The site on this target, a DUF4279 domain-containing protein from the Telluria group, posed a problem of mixed chemistry. Small hydrophobic patches lay among acidic and basic side chains, so a binder had to cover nonpolar surface while accommodating the polar groups beside it. Here the binder was a nanobody. All structures and binding effects described were computed, and none was measured in a laboratory.

Target sequence: MDHIIKVCFVLIGTEMLPAEISQKTGISPSREFRRGERNAAKDLPRQNIWALDSDLESDEVLEHWNKLKPVLNGARDTIREIAKSGAAKFTVVIESQHRLPSIIIPSSMAEFAGFVNAVIDIDHLQ

Starting nanobody: DVQLQESGGGLVQAGGSLRLSCAASGSLSSFYAVGWWRQAPGKEREFVARINSGGDTYLADSVKGRFTISIDSAENTLALQMNRLKPEDTAVYYCFAIGRSDYWGQGTQVTVSS

Predicted structure:
């Protein structure tokens, strides 16, 4: 592969604690951290974080989305409510040693993002 | 390296109003969400209000109908208009911004006397 793509869906800064997010959505996240869990005195992390990684080796966003889609769609109403007190996002990380690749965001991914008020954050690592 | 600075806190009688402001060193429109949390003595921090990048606002049930959140794009400031204040609104109010990194202000004290 000339480049590596990673896709992650994140709920951040929510009033609801990550363990409760997991319970309410029925989704087992890839990572969850309570605010201050790592270091309470320094308030680190500064936000509740709940993250689901596609955890897939593919250079196509569509394949990453196809893996996340059934899991996230099953909880879309709940995710929408939870995100209201914080933010929701997809993080698309692109690692490329050469030319920056074109990135195609599937229409159903954009629709889901719009429904839960998620941003799509594309991060080019070089 | 965004810095957030709250202002507008103070002492006010119950039933009164205050307007909090949060000035940012970077453009507020570049964040996924900006808003306010508060922490009363002896209590855990609680959510108050936020605006997302699409302009949608969300307020906690405890402040709906009394508080309004807005952004002044010309001044690059976030505001919280707090009306019909109650003693239970007494807290340190923190401005926050969620972007690629998390940013918090130092907080401003609001005290509502009966």
């Amino acid at each position: 592969m000339d480049h590596i793509i990673k896709v992650c869906f994140v709920l951040i800064g929510t009033e609801m604690l990550p363990a409760e997010i997991s319970q309410k959505t029925g989704i087992s996240p890839s990572r969850e951290f309570r605010r201050g869990e790592r270091n309470a005195a320094k308030d680190l992390p500064r936000q509740n974080i709940w993250a689901l990684d596609s955890d897939l080796e593919s250079d196509e966003v569509l394949e990453h989305w196809n893996k996340l889609k059934p899991v996230l769609n099953g909880a879309r109403d709940t995710i929408r409510e939870i995100a209201k007190s914080g933010a929701a996002k997809f993080t698309v990380v692109i690692e490329s040693q050469h030319r920056l690749p074109s990135i195609i965001i599937p229409s159903s991914m954009a629709e889901f993002a719009g429904f839960v008020n998620a941003v799509i954050d594309i991060d080019h690592l070089q | 390296d965004v810095q957030l600075q709250e202002s507008g806190g103070g002492l006010v009688q119950a039933g009164g109003s205050l307007r909090l402001s949060c000035a940012a060193s970077g453009s507020l429109s570049s964040f996924y969400a900006v808003g306010w949390w508060r922490q009363a003595p002896g209590k855990e921090r609680e959510f108050v209000a936020r605006i997302n990048s699409g302009g949608d606002t969300y307020l906690a049930d405890s402040v709906k109908g009394r508080f309004t959140i807005s952004i002044d794009s010309a001044e690059n400031t976030l505001a919280l208009q707090m009306n019909r204040l109650k003693p239970e609104d007494t807290a340190v109010y923190y401005c926050f911004a969620i972007g690629r990194s998390d940013y918090w202000g130092q907080g401003t004290q609001v005290t509502v006397s009966s």

Residues are numbered sequentially along each chain, without an antibody numbering scheme. Each step made one or two swaps in the running best, initially the starting nanobody.

## Step 1: Positions 32 and 53

Swapping tyrosine 32 to phenylalanine and serine 53 to phenylalanine likely disfavored complex formation, and by a wide margin. In CDR1, Tyr32 had lain against the target's Lys89, Val119 and Asp121, hydrogen-bonding to the aspartate, while Ser53 in CDR2 only grazed Val119. The variant could not be placed reliably, and blame could not be divided between the swaps.

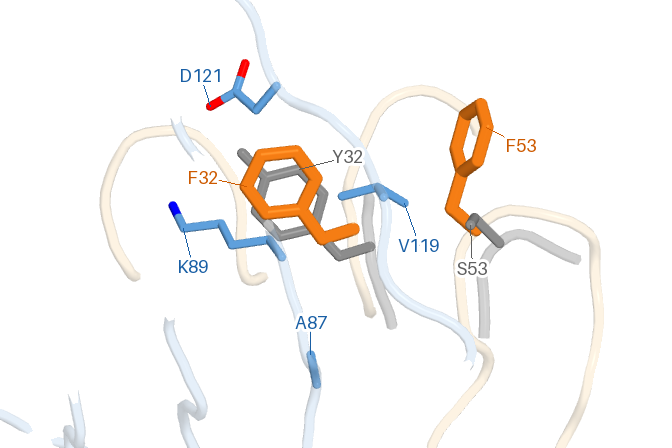
Tyrosine 32 to phenylalanine and serine 53 to phenylalanine near Ala87, Lys89, Val119 and Asp121, with old side chains gray, new ones orange and target residues blue. Dashes in these pictures mark polar contacts in a single prediction; the description keeps to bonds found in a majority of the models.

## Step 2: Positions 32 and 56

With tyrosine 32 to phenylalanine and aspartate 56 to leucine, predicted binding deteriorated sharply versus the running best. Asp56 in CDR2 had only brushed the target's Asn117. Both swaps removed polar groups, but no dependable pose emerged to show which mattered.

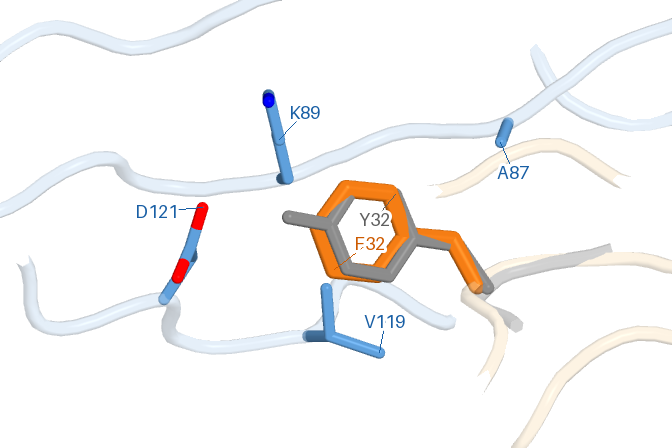
Tyrosine 32 to phenylalanine beside the target's Ala87, Lys89, Val119 and Asp121.

## Step 3: Position 52

The asparagine 52 to tyrosine variant was severely impaired in modelled binding. This CDR2 asparagine had scarcely met the target's Asn117. A large ring may not have fitted there, although the variant's placement was too uncertain to tell.

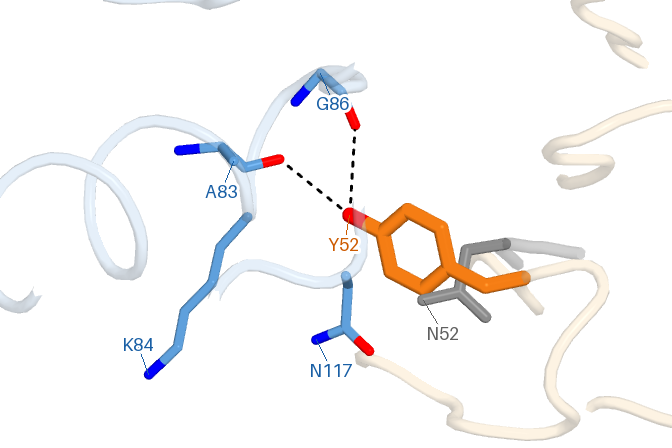
Asparagine 52 to tyrosine near the target's Ala83, Lys84, Gly86 and Asn117.

## Step 4: Position 53

Serine 53 to glycine weakened the predicted interaction and left the pose uncertain. Losing a faint contact with the target's Val119 hardly explained this; glycine may instead have loosened CDR2.

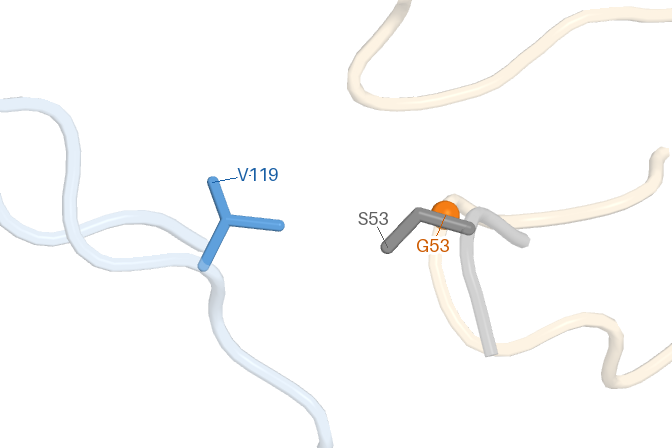
Serine 53 to glycine beside the target's Val119.

## Step 5: Position 32

Tyrosine 32 to phenylalanine, on its own, likely disfavored complex formation. No reliable pose was found. Because the swap kept the ring and removed only the hydroxyl, it suggested that the hydrogen bond to the target's Asp121 helped anchor the nanobody.

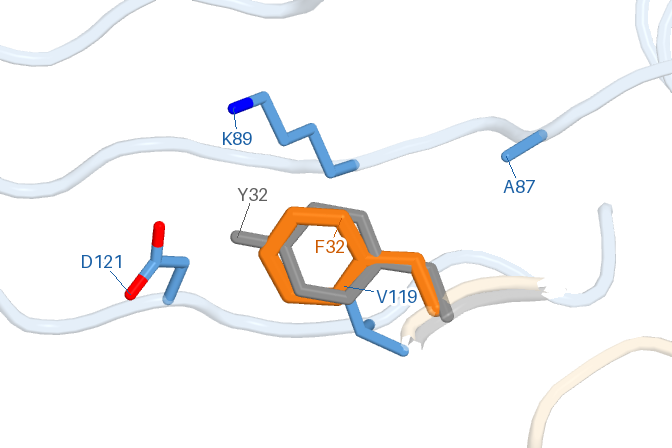
Tyrosine 32 to phenylalanine with the target's Ala87, Lys89, Val119 and Asp121.

## Step 6: Position 53

After serine 53 to tyrosine, computed binding fell below that of the running best. A ring could in principle have covered more of the target's Val119, but the model settled on no clear arrangement, and the cause remained unexplained.

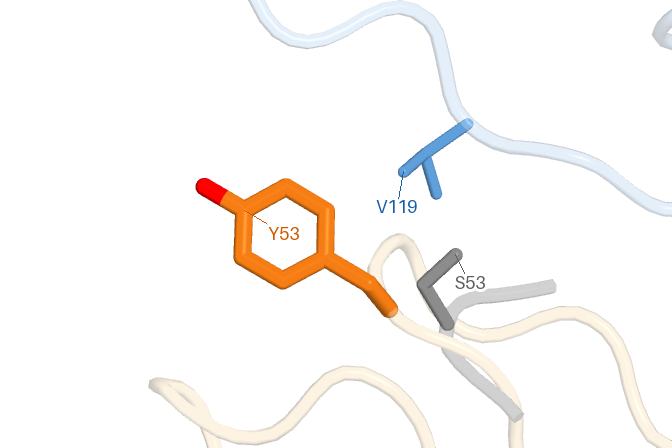
Serine 53 to tyrosine near the target's Val119.

## Step 7: Position 33

The alanine 33 to glycine variant was greatly impaired in predicted binding and lacked a trustworthy pose. Ala33 had made only slight contact with the target's Gly86 and Ala87, so its methyl group may have mattered more for steadying CDR1 next to Tyr32.

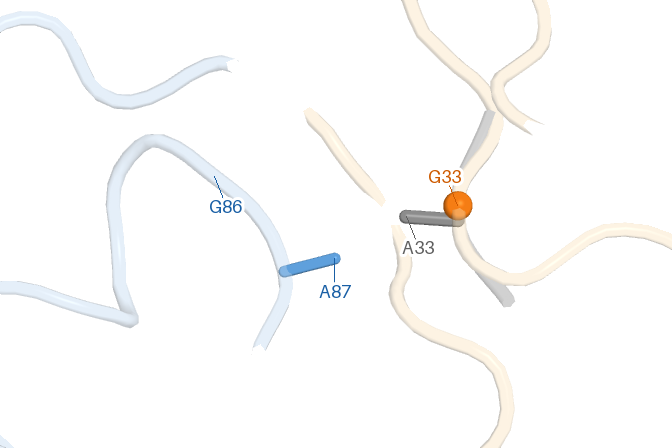
Alanine 33 to glycine opposite the target's Gly86 and Ala87.

## Step 8: Position 98

Isoleucine 98 to leucine strengthened the modelled interaction and was carried forward. In CDR3, isoleucine had rested on the target's Ile12, Gly86 and Ala87, whereas leucine met Ile12 and Gln47. Branching farther from the backbone perhaps suited this patch better. The binder's Tyr32 also gained a hydrogen bond to Lys89, although framework contacts with the target's Arg35 and Glu15 were lost.

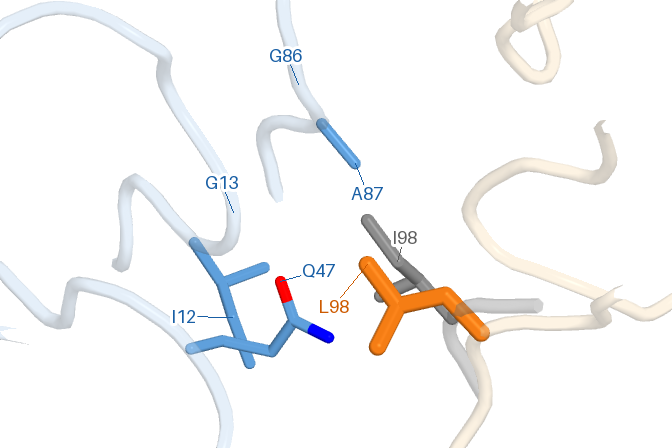
Isoleucine 98 to leucine among the target's Ile12, Gly13, Gln47, Gly86 and Ala87.

## Step 9: Position 102

Aspartate 102 to serine likely favored complex formation, and strongly, giving a new running best. The CDR3 aspartate had leaned against the target's Arg46 without forming a salt bridge; serine hydrogen-bonded to Gln47. A small neutral group may have been cheaper to bury than a carboxylate. In the framework, Trp37 regained contact with the target's Glu15, and Arg45 with Arg35 despite their like charges.

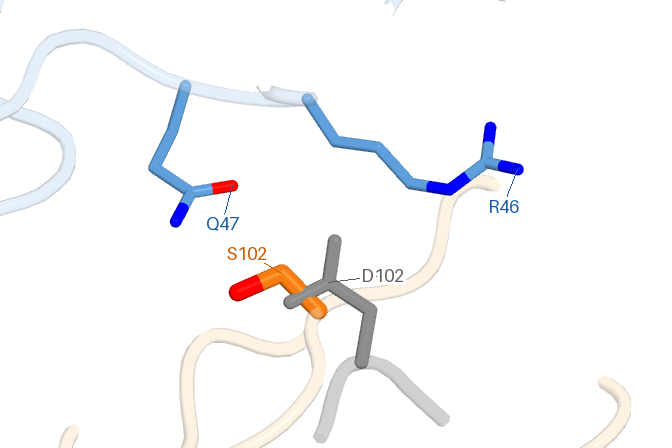
Aspartate 102 to serine beside the target's Arg46 and Gln47.

## Step 10: Positions 32 and 96

With tyrosine 32 to asparagine and phenylalanine 96 to isoleucine, predicted binding deteriorated steeply. Tyr32 had been hydrogen-bonding to the target's Lys89 and Asp121, whereas Phe96 in CDR3 only skimmed Arg46 and Gln47. Two rings disappeared together, and the unresolved pose could not separate their roles.

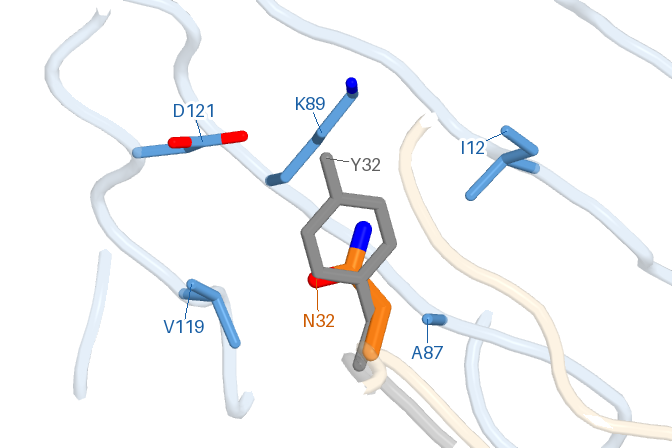
Tyrosine 32 to asparagine, overlaid on the earlier pose, near the target's Ile12, Ala87, Lys89, Val119 and Asp121.

## Step 11: Position 100

The arginine 100 to asparagine variant was heavily impaired in computed binding and could not be positioned with confidence. From CDR3, arginine had formed a salt bridge with the target's Asp121, touched Asp123 and hydrogen-bonded to the Ile122 backbone. Asparagine presumably lacked both the reach and the charge for this acidic strand.

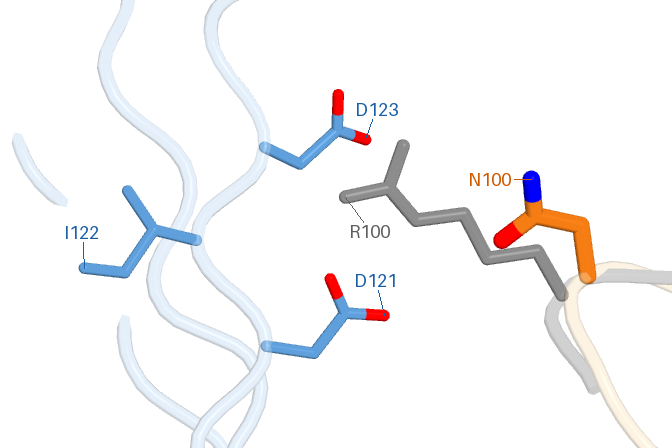
Arginine 100 to asparagine, overlaid on the earlier pose, near the target's Asp121, Ile122 and Asp123.

## Step 12: Positions 50 and 101

Arginine 50 to serine and serine 101 to aspartate together strengthened the predicted interaction, and both were retained. In CDR2, Ser50 kept the hydrogen bond to the target's Lys84 backbone but gave up arginine's bond to Gly86 and its packing on Lys84 and Ser85. Position 101 in CDR3 made no lasting contact before or after. The binder's Tyr32 now reached Ile12 and Ala87, and its Phe47 gained a backbone hydrogen bond to Glu15. Closer seating was a plausible reason, though neither swap could be credited alone.

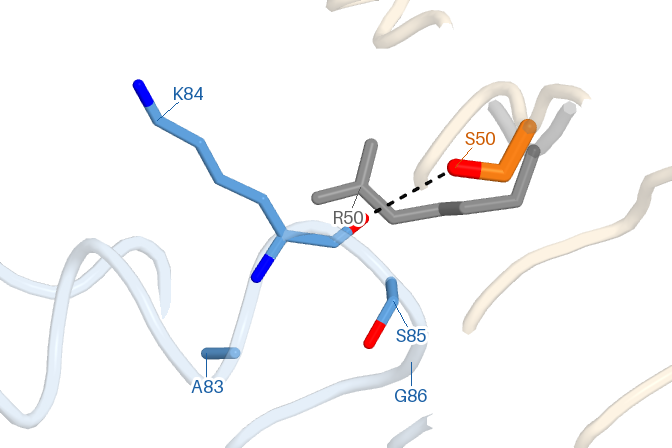
Arginine 50 to serine near the target's Ala83, Lys84, Ser85 and Gly86.

## Step 13: Position 32

Tyrosine 32 to asparagine likely disfavored complex formation to a large degree. Asparagine touched only the target's Val119, losing Ile12, Ala87 and the hydrogen bonds to Lys89 and Asp121. The binder's Ser102 also lost its bond to Gln47. Polarity apparently could not replace the ring's reach and surface.

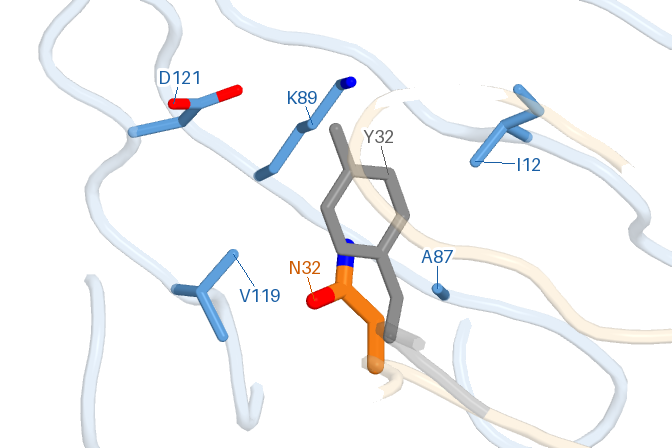
Tyrosine 32 to asparagine among the target's Ile12, Ala87, Lys89, Val119 and Asp121.

## Step 14: Position 53

With serine 53 to phenylalanine, modelled binding held about steady, and the swap was not kept. Like serine, the ring only grazed the target's Val119, while the binder's Tyr32 lost contact with Ile12. Bulk was thus tolerated in this background but brought no evident gain.

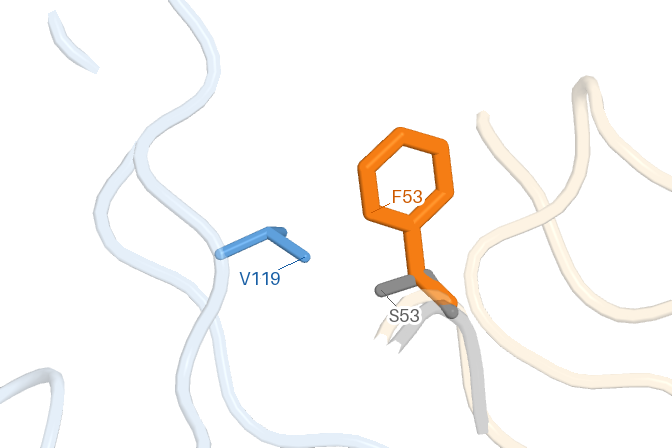
Serine 53 to phenylalanine beside the target's Val119.

## Step 15: Positions 50 and 102

The variant reverting serine 50 to arginine and serine 102 to aspartate was strongly impaired in predicted binding. The pose shifted, with Arg50 bonding to the backbone of the target's Gly13 and Ser85 instead of Lys84, and Tyr32 leaving Ile12 and Ala87. Asp102 touched Arg46 and still bonded to Gln47, so that bond alone seemed not to explain serine's earlier advantage. The two reversions could not be weighed separately.

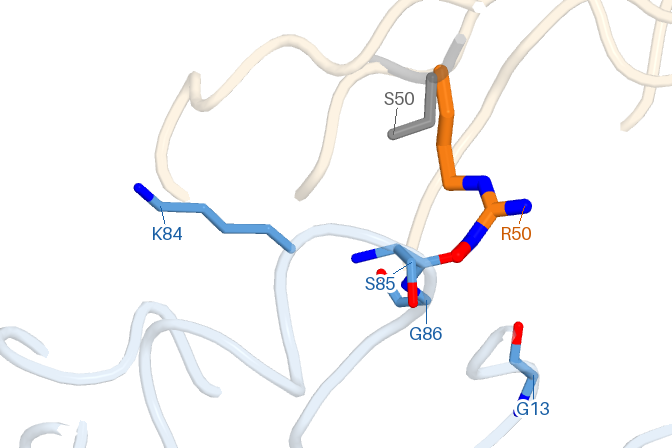
Serine 50 to arginine near the target's Gly13, Lys84, Ser85 and Gly86.

## Step 16: Position 58

Tyrosine 58 to threonine left the computed interaction essentially unchanged and was not adopted. This CDR2 tyrosine had covered the target's Lys84 and Ser85, and threonine kept only Lys84, suggesting that the ring was dispensable.

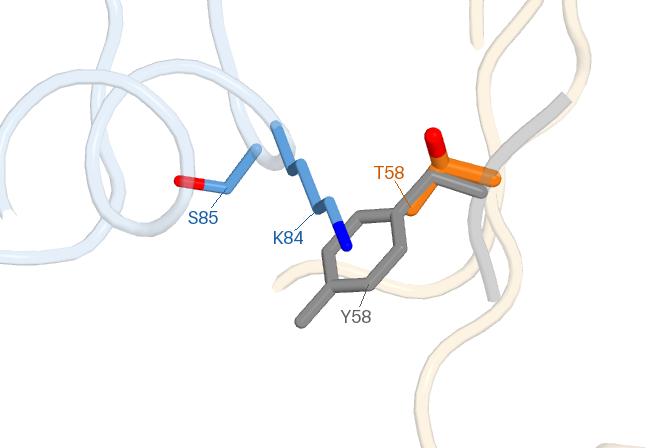
Tyrosine 58 to threonine against the target's Lys84 and Ser85.

## Step 17: Position 32

Tyrosine 32 to aspartate likely disfavored complex formation by a wide margin. Aspartate formed a salt bridge with the target's Lys89 but forfeited the ring's packing and the bond to Asp121. The ion pair apparently could not compensate, and nearby Asp121 may have repelled the new charge.

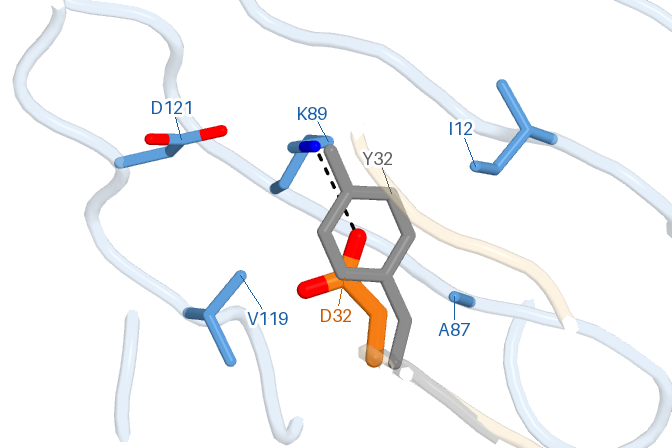
Tyrosine 32 to aspartate among the target's Ile12, Ala87, Lys89, Val119 and Asp121.

## Step 18: Positions 58 and 99

With tyrosine 58 to aspartate and glycine 99 to valine, predicted binding deteriorated greatly, and no credible pose remained. Aspartate replaced the ring that had covered the target's Lys84 and Ser85, while valine added bulk in CDR3 where glycine had just met Ile12. Either could have been responsible.

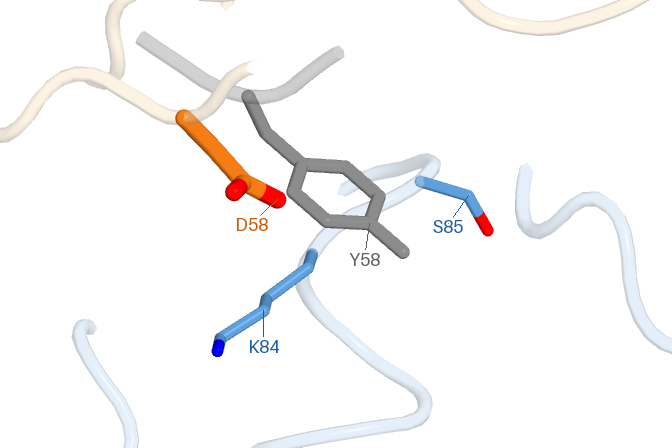
Tyrosine 58 to aspartate beside the target's Lys84 and Ser85.

## What the target asked of a binder

The best design came from step 12 and carried Ser50, Leu98, Asp101 and Ser102. Its interface was modelled with confidence, and its predicted binding far exceeded that of the start.

Final nanobody: DVQLQESGGGLVQAGGSLRLSCAASGSLSSFYAVGWWRQAPGKEREFVASINSGGDTYLADSVKGRFTISIDSAENTLALQMNRLKPEDTAVYYCFALGRDSYWGQGTQVTVSS

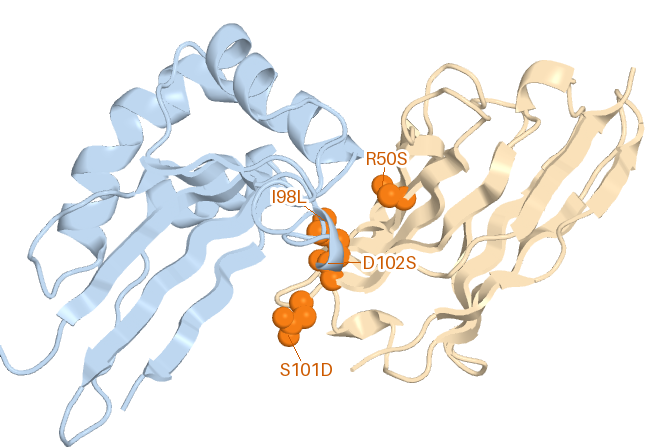
The final complex, with the target pale blue, the nanobody pale orange and side chains differing from the start as orange spheres.

The predictions favored tyrosine at binder position 32, with its ring over the target's Ile12, Ala87 and Val119 and hydrogen bonds to Lys89 and Asp121. They also favored a long cationic side chain at 100 facing Asp121, leucine at 98 against Ile12, and a small neutral hydroxyl at 102 beside Gln47. Serine at 50, bonded to the Lys84 backbone, was favored in company with Asp101. Framework residues Trp37, Phe47 and Trp104 completed the interface around the target's Glu15 and Arg46, but were never varied.

Positions 53 and 58 allowed some substitutions without predicted benefit. The predictions argued against stripping Tyr32 of its ring or hydroxyl, replacing Arg100 with a short neutral residue, introducing glycine at 33 or 53, and placing tyrosine at 52 or 53.